Editing a nanobody against a Polyporales transporter

The target is a transporter from Polyporales, possibly just one domain of it: MKLFHRKVQPWEVVEQQSVDAVPMFTEEEQAALDIVNVYDATMSGVYVFELKKVTNLRGAVAFARKTLLQDAATKGYNIFLFEGWKVTRLRRGKQQRAEVRYWGRPAYANKPAPRRQMPPFLAMLDNRND

The starting nanobody, numbered sequentially along its chain, is: EVQLVESGGGLVQAGGSLRLSCAASGFTVSDYVIGWYRQAPGKQRVVVASIFLTGYTDYSNSVKGRFTISRDNAKNTVYLQMNSLKPEDTAVYYCAKVLNTLNGGFVESEYYWGQGTQVTVSS

A model of the two together, with the target as the first chain:
């Protein structure tokens, strides 16, 4: 008698870190941006990475933000007013992956941002290569 | 060998429905992000829906509420249910397996595409 189903080994969660609902601009900065349109929902995306020779997961989170902003741009938005992310490191046998969930509240600003924006609290990922 | 085969396209009147199928072989669909993309003549290929390892789904604003992506792990197949179709939905629809690799600090993205299925929505 032959087994009907192959068993697929589940991905094991090794560790998780998250940052939720961080305002990206002060009230003064928001006023200077001349915000003319705010999307009434949060945009989000999930991104999966095979990991090779990884010292930290900064690059994965930065990629997720860049990609989600590019998607927002196709919808007529150019900033996020609030941002958050969750990183989950996964293992299955010899395979290692990271899953990054990134989200933000999209808006359109008529004026340029006062500084380059990066994922909030990204430095918390720097000490993982130990 | 990784293969993705789309089916279910065709000609349909505006307001109608179609269900696209993406049959996968050479990998397990629940292990990857699978997306539906479309390319209208003279335009870039753009994502319309994605389904993730955890079952999370995401949609472009232009299809949100009208299209539903789903996955049948037993058949190793991903579906796109398209309702309330509009002429602007006319395109070749592709499914894709997306693989990102973080190598050191650098990300490389690989897409594995099917051959596509034509959807034509008449007014």
């Amino acid at each position: 008698m032959k087994l009907f189903h192959r068993k697929v080994q589940p991905w094991e969660v090794v560790e998780q870190q998250s940052v939720d609902a961080v305002p990206m601009f002060t009230e003064e900065e928001q006023a200077a941006l001349d915000i003319v349109n705010v999307y009434d929902a949060t945009m989000s995306g999930v991104y999966v990475f095979e990991l090779k020779k990884v010292t930290n997961l900064r690059g994965a989170v930065a990629f997720a933000r860049k990609t989600l902003l590019q998607d927002a741009a196709t919808k007529g938005y150019n900033i996020f007013l609030f941002e958050g992310w969750k990183v989950t490191r996964l293992r299955r046998g010899k395979q290692q992956r990271a899953e990054v969930r990134y989200w933000g509240r999209p808006a359109y600003a008529n004026k340029p941002a006062p500084r380059r924006q990066m994922p909030p609290f990204l430095a918390m990922l720097d000490n993982r290569n130990d | 060998e990784v293969q993705l085969v789309e089916s279910g396209g065709g000609l349909v009147q505006a307001g109608g429905s179609l269900r696209l199928s993406c049959a996968a072989s050479g990998f397990t669909v629940s292990d990857y992000v699978i997306g539906w993309y479309r390319q209208a003549p003279g335009k870039q290929r753009v994502v319309v829906a994605s389904i993730f390892l955890t079952g999370y789904t995401d949609y472009s604003n232009s299809v949100k509420g009208r299209f539903t992506i789903s996955r049948d792990n037993a058949k190793n197949t991903v579906y796109l249910q398209m309702n309330s179709l509009k002429p602007e939905d006319t395109a070749v629809y592709y499914c894709a397996k997306v693989l990102n690799t973080l190598n050191g600090g650098f990300v490389e993205s690989e897409y594995y595409w099917g051959q596509g299925t034509q959807v034509t929505v008449s007014s």

All structures and outcomes here are model predictions, and experiments might show something different.

What happens when L102F puts an aromatic ring into the binder's CDR3? Predicted affinity falls sharply against the starting design, which serves as the template, the best design so far. Leu102 nestles against the target's Leu51, Val54, Leu57 and Gly59, while its backbone hydrogen-bonds to those of target Glu50 and Lys52. With phenylalanine, the binder cannot be placed reliably. The broad, rigid ring may not fit where leucine does, and the edit is dropped.

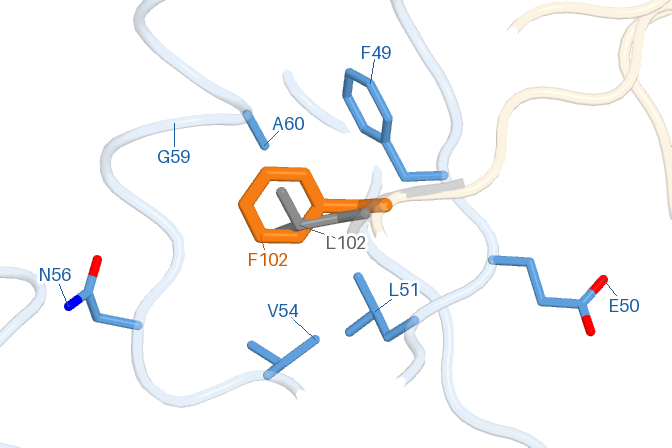
L102F beside target Phe49, Leu51, Val54 and Gly59, with the old side chain in gray, the new one in orange and target residues in blue. These views use one predicted model apiece and draw its polar contacts as dashes; the discussion ignores those that don't recur across predictions.

Does it matter if D58N removes a negative charge from CDR2? Predicted affinity is about the same. The binder's Asp58 lies near the target's Asp71, a like charge, whereas asparagine only grazes Asp71 and target Ser44. Any relief from repulsion appears too small to matter, so the template keeps aspartate.

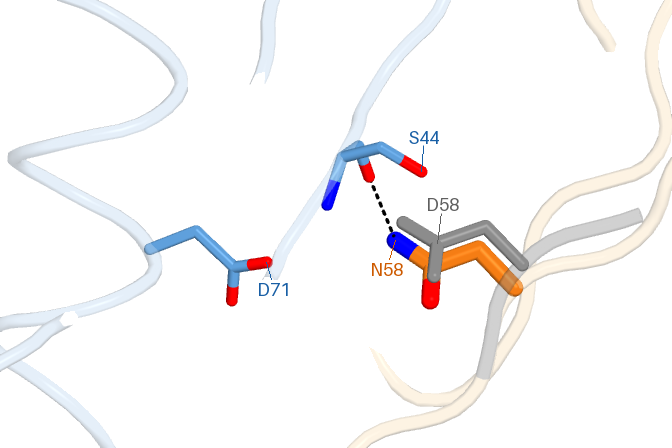
D58N with the target's Ser44 and Asp71.

How does the binder fare with D31Y in CDR1? The edit is predicted to destabilize the complex. Asp31 forms a salt bridge with the target's Arg92, and its backbone hydrogen-bonds to target Arg97. The tyrosine variant has no dependable modelled position on the target. A neutral ring cannot replace the charge pairing with arginine, which plausibly explains the loss, and Asp31 stays.

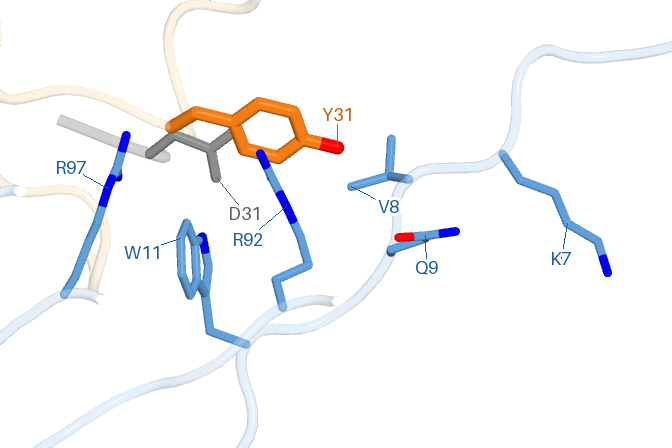
D31Y among target residues including Trp11, Arg92 and Arg97.

What does F52W, which enlarges a ring in CDR2, do? This variant is expected to be a much weaker binder. Phe52 rests against Val46 on a target strand, but with tryptophan no convincing arrangement of the complex emerges. There may be too little room over the strand for a double ring. The template is unchanged.

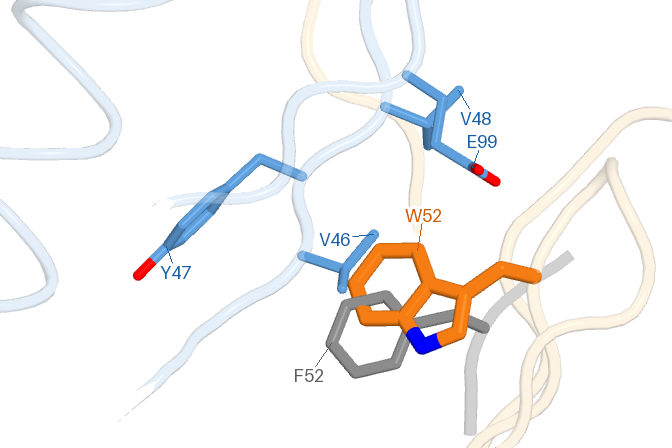
F52W near the target's Val46, Tyr47, Val48 and Glu99.

How does the complex respond when V107G removes a CDR3 side chain? The edit is predicted to destabilize it severely. Val107 lies against the target's Phe49, on a strand, and Phe63, on a helix. With glycine the binding arrangement becomes uncertain. Lost hydrophobic contact and a looser loop are both plausible causes, and glycine is not kept.

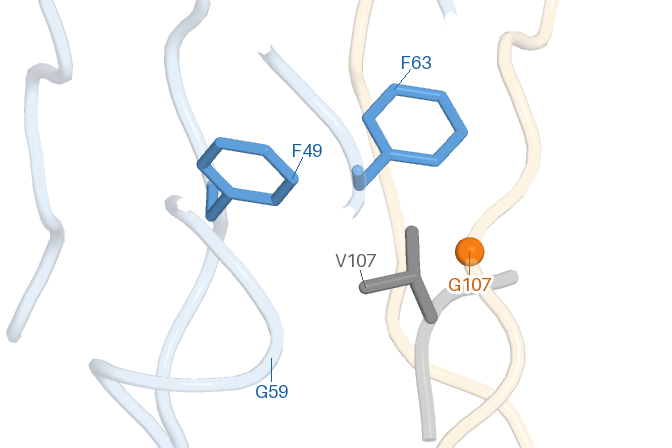
V107G with target Phe49, Gly59 and Phe63.

What comes of placing proline in CDR2 with F52P? Predicted affinity rises greatly. Like phenylalanine, proline touches target Val46, and the main differences appear elsewhere. The binder's Val33 now meets target Tyr47, its Leu53 meets target Trp11, and its own framework Val46 reaches target Thr74. Binder Asp58 also loses its close approach to target Asp71.

Taken with the tryptophan result, this step suggests that a compact residue lets the surrounding surface settle onto the target, though proline's restricted backbone may help too. The F52P design becomes the template.

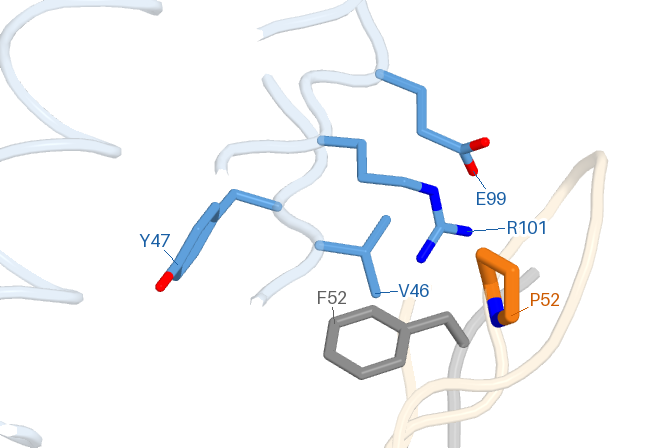
F52P with target Val46, Tyr47, Glu99 and Arg101.

What follows when T57I makes a CDR2 side chain more hydrophobic? The edit is predicted to be harmful. Thr57 only brushes the target's Arg101, and isoleucine finds no lasting partner. Binder Asp58 gains contact with target Val46, while binder Val33 loses target Tyr47. These contacts do not clearly explain the decline, and threonine is retained.

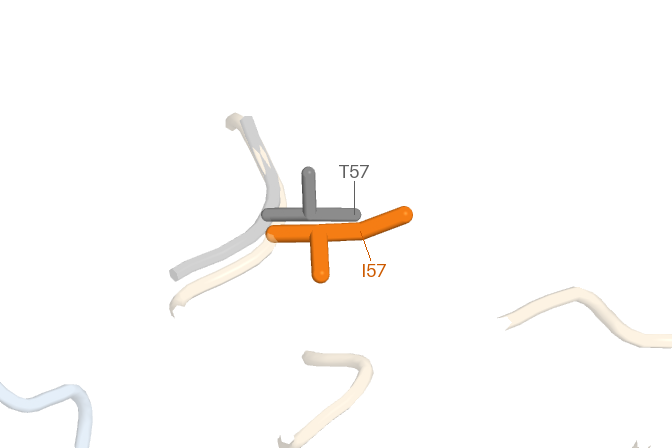
T57I, with no target residue near enough to be drawn.

What is the effect of V107W, which brings a large aromatic side chain into CDR3? The edit is predicted to stabilize the complex. Where valine reaches only the target's Phe49 and Phe63, tryptophan keeps both and adds Glu50, Leu51, Gly59 and Ala60. Its flat double ring spans the strand and the helix, and covering more of this largely nonpolar patch probably accounts for the gain.

Other contacts adjust as well. Binder Pro52 and Thr54 meet target Glu99, and binder Leu53 takes over from Thr54 against target Leu90. Binder Val46 leaves target Thr74, and binder Thr101 leaves target Lys52. The template now carries F52P+V107W.

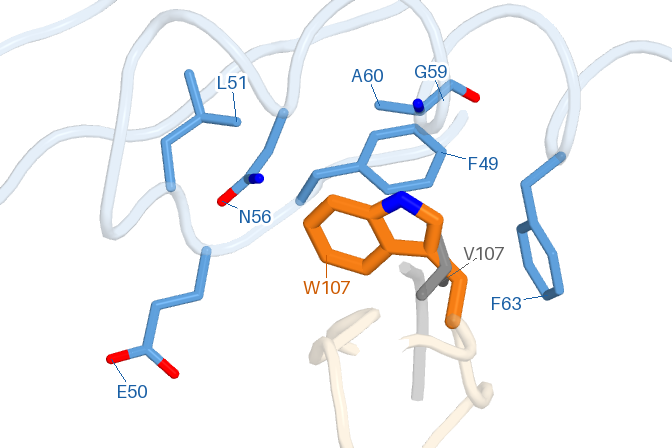
V107W among target Phe49, Glu50, Leu51, Gly59, Ala60 and Phe63.

Does S30V, which trades a polar CDR1 side chain for a nonpolar one, make a difference? It is predicted to be harmless, with no clear benefit. Ser30 skims the target's Trp11, and valine makes only glancing contact with Trp11 and target Val8. Elsewhere, binder Thr54 regains target Leu90, and binder Trp107 hydrogen-bonds to the backbone of target Asn56. Position 30 seems too peripheral for valine to bury much surface, and serine stays.

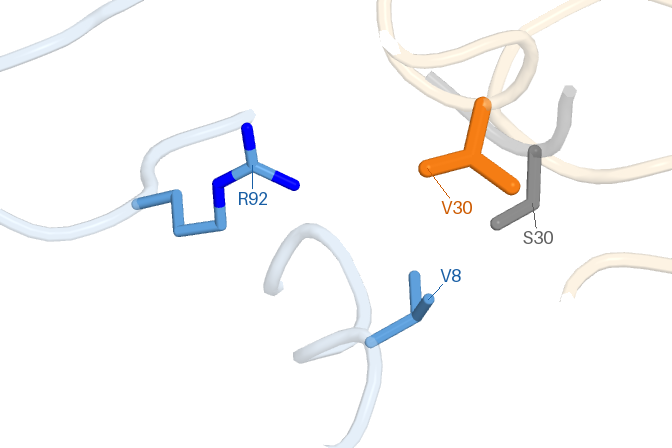
S30V near the target's Val8 and Arg92.

How does proline do in CDR3, with W107P? Predicted affinity falls steeply. Of the patch that Trp107 covers, from target Phe49 across to Phe63, proline touches only Phe63. Binder Leu102 picks up target Phe49 and Ala60, apparently without making up the difference. Proline probably offers too little surface here and may also bend the loop unfavorably. The template keeps tryptophan.

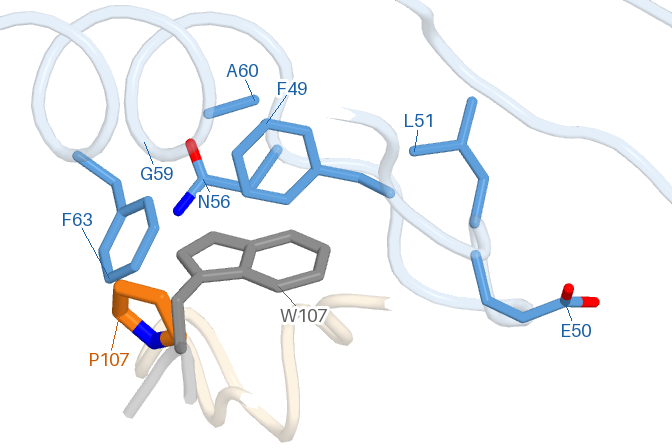
W107P with target residues including Phe49, Leu51, Ala60 and Phe63.

What happens when N100V replaces an amide in CDR3 with a branched hydrocarbon? The variant is expected to bind about as well as the template. Asn100 pairs its backbone with those of target Val48 and Glu50, adds a side-chain hydrogen bond to the Val48 backbone, and lies against target Phe49 and Phe63. Valine gives up the side-chain bond but keeps the rest and adds nonpolar contact with Val48. The backbone pairing may be what matters most, or the new contact may offset the lost bond. Asn100 remains.

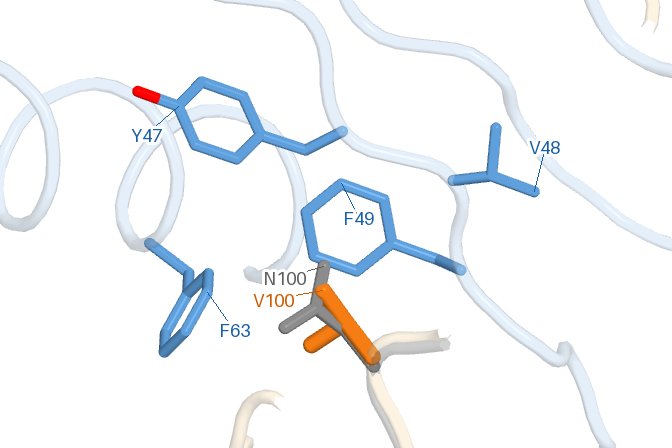
N100V beside target Tyr47, Val48, Phe49 and Phe63.

What does a medium-sized hydrophobic side chain do in W107L? The edit is predicted to be very harmful. Leucine holds on to target Phe49 and Phe63 but misses Glu50, Leu51, Gly59 and Ala60. The loop's contacts also rearrange: binder Thr101 and Leu102 engage the target from Glu50 to Lys52, while binder Leu99 loses target Val48 and Arg97, and binder Asn100 loses its backbone pairing with Val48. Hydrophobicity alone seems unable to replace the breadth of tryptophan, so leucine is set aside.

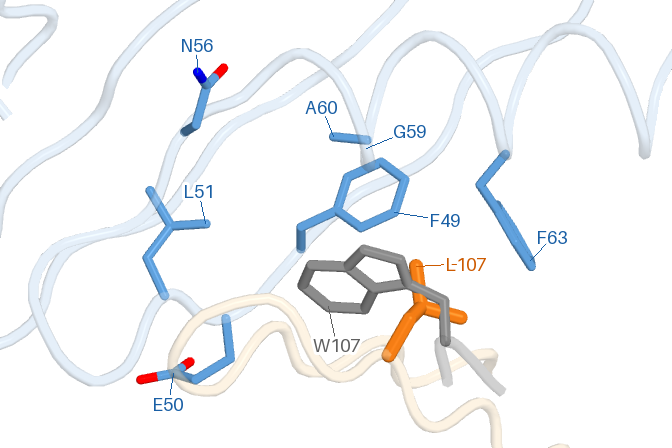
W107L with target Phe49, Glu50, Leu51, Gly59, Ala60 and Phe63.

How does E108T, which shortens and neutralizes the next CDR3 residue, turn out? It is predicted to destabilize the complex greatly. Glu108 makes only slight contact with target Phe63, and threonine has no consistent contact at all. However, the neighboring Trp107 loses target Phe49 and Gly59, while binder Thr101 gains target Lys52 and binder Leu102 gains target Glu50 and Leu51. In CDR2, Asp58 loses target Gly45. Glutamate may therefore act indirectly, supporting the loop shape that seats tryptophan. It stays in the template.

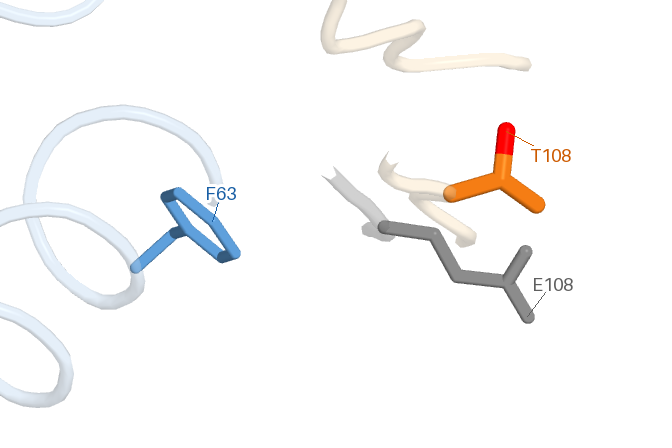
E108T near the target's Phe63.

What results from D58H in CDR2? This variant is expected to be a far weaker binder. In the current template, Asp58 hydrogen-bonds to target Ser44 and fits closely against Ser44, Gly45 and Val46, a different setting from the one in which asparagine was tried. Histidine only just reaches Ser44 and Gly45, and the binder shifts on the target. Its ring probably cannot reproduce the close fit and hydrogen bond of aspartate, and the edit is discarded.

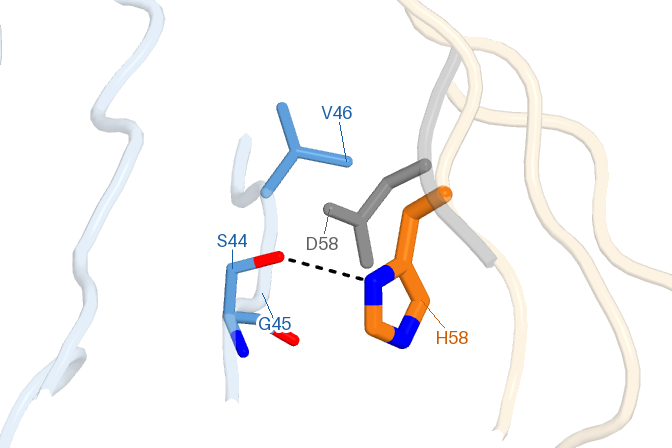
D58H alongside target Ser44, Gly45 and Val46.

What changes when T54Y adds an aromatic ring to CDR2? Predicted affinity holds roughly steady. Thr54 lies against target Glu99 and hydrogen-bonds to it through both backbone and side chain. Tyrosine keeps the backbone bond and rests instead on target Val13, Thr88 and Leu90, while binder Trp107 gains a hydrogen bond to the backbone of target Asn56. The new contacts seem to balance those given up, so this step leaves the template as it is.

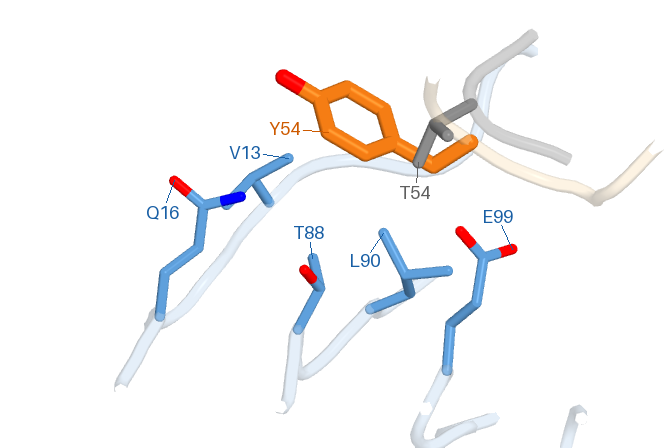
T54Y among target Val13, Gln16, Thr88, Leu90 and Glu99.

How does the binder take L99S, which puts a small polar residue in CDR3? Predicted affinity falls a long way. Leu99 lies across the target's Val48, Glu50 and Arg97, whereas serine scarcely reaches the first two. Binder Asp31 also loses its backbone hydrogen bond to Arg97. New contacts from binder Leu53, Thr101 and Trp107 apparently do not compensate. Leucine likely suits this spot because it can cover both valine and the carbon stems of the charged side chains, and it is retained.

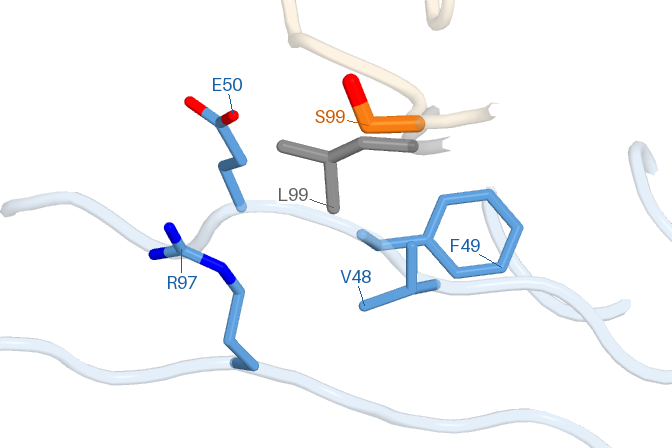
L99S with target Val48, Phe49, Glu50 and Arg97.

What does D58S do by putting a hydroxyl in place of a CDR2 carboxylate? The edit is predicted to be strongly harmful. Asp58 has its hydrogen bond to target Ser44 and its fit along Gly45 and Val46, but the serine variant yields no trustworthy placement to compare with them. Since both a larger and a smaller residue do poorly on this template, the reach and hydrogen-bonding geometry of aspartate may matter. Serine is not adopted.

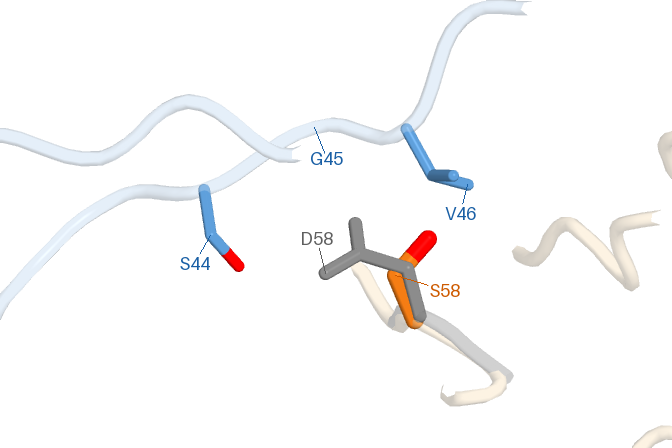
D58S laid onto the template's position, with target Ser44, Gly45 and Val46.

The best design overall is F52P+V107W, which is expected to be a much stronger binder than the starting nanobody and has a confidently modelled interface. Its sequence is: EVQLVESGGGLVQAGGSLRLSCAASGFTVSDYVIGWYRQAPGKQRVVVASIPLTGYTDYSNSVKGRFTISRDNAKNTVYLQMNSLKPEDTAVYYCAKVLNTLNGGFWESEYYWGQGTQVTVSS

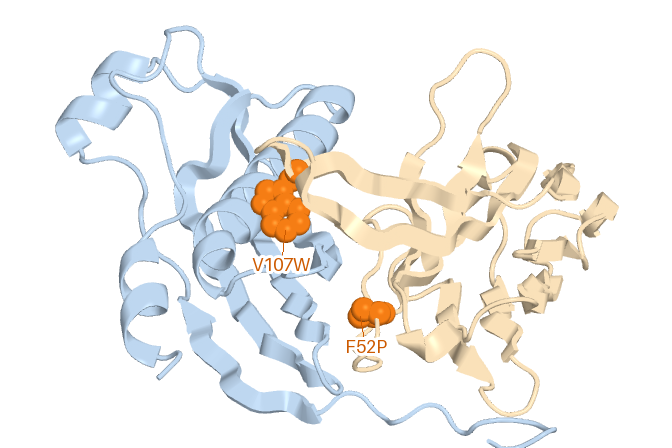
The whole final complex, with the target in pale blue, the binder in pale orange and the side chains of F52P+V107W as orange spheres.

For this target, the predictions favor a binder that follows the strand from target Ser44 to Glu50 and covers the nonpolar patch between target Phe49 and Phe63. In CDR3, that means a broad aromatic side chain at position 107, where tryptophan does best of those tried, a hydrophobic Leu99, and backbone pairing at position 100, which either asparagine or valine supplies. In CDR2, they favor a compact proline at 52 over target Val46, with Leu53 against target Trp11, Val48 and Leu90, and Asp58 bonded to target Ser44. In CDR1, they favor the negative charge of Asp31 opposite target Arg92. Binder positions 30 and 54 accept the substitutions tried without clear gain.

The predictions argue against large rings at binder position 52, tyrosine at 31, serine at 99, and glycine, proline or leucine at 107. Phenylalanine at 102 does poorly on the starting design, as do histidine and serine at 58 once that position sits against the strand. Binder Thr57 and Glu108 are also worth keeping: they hardly meet the target, yet the edits tried at both lower predicted affinity.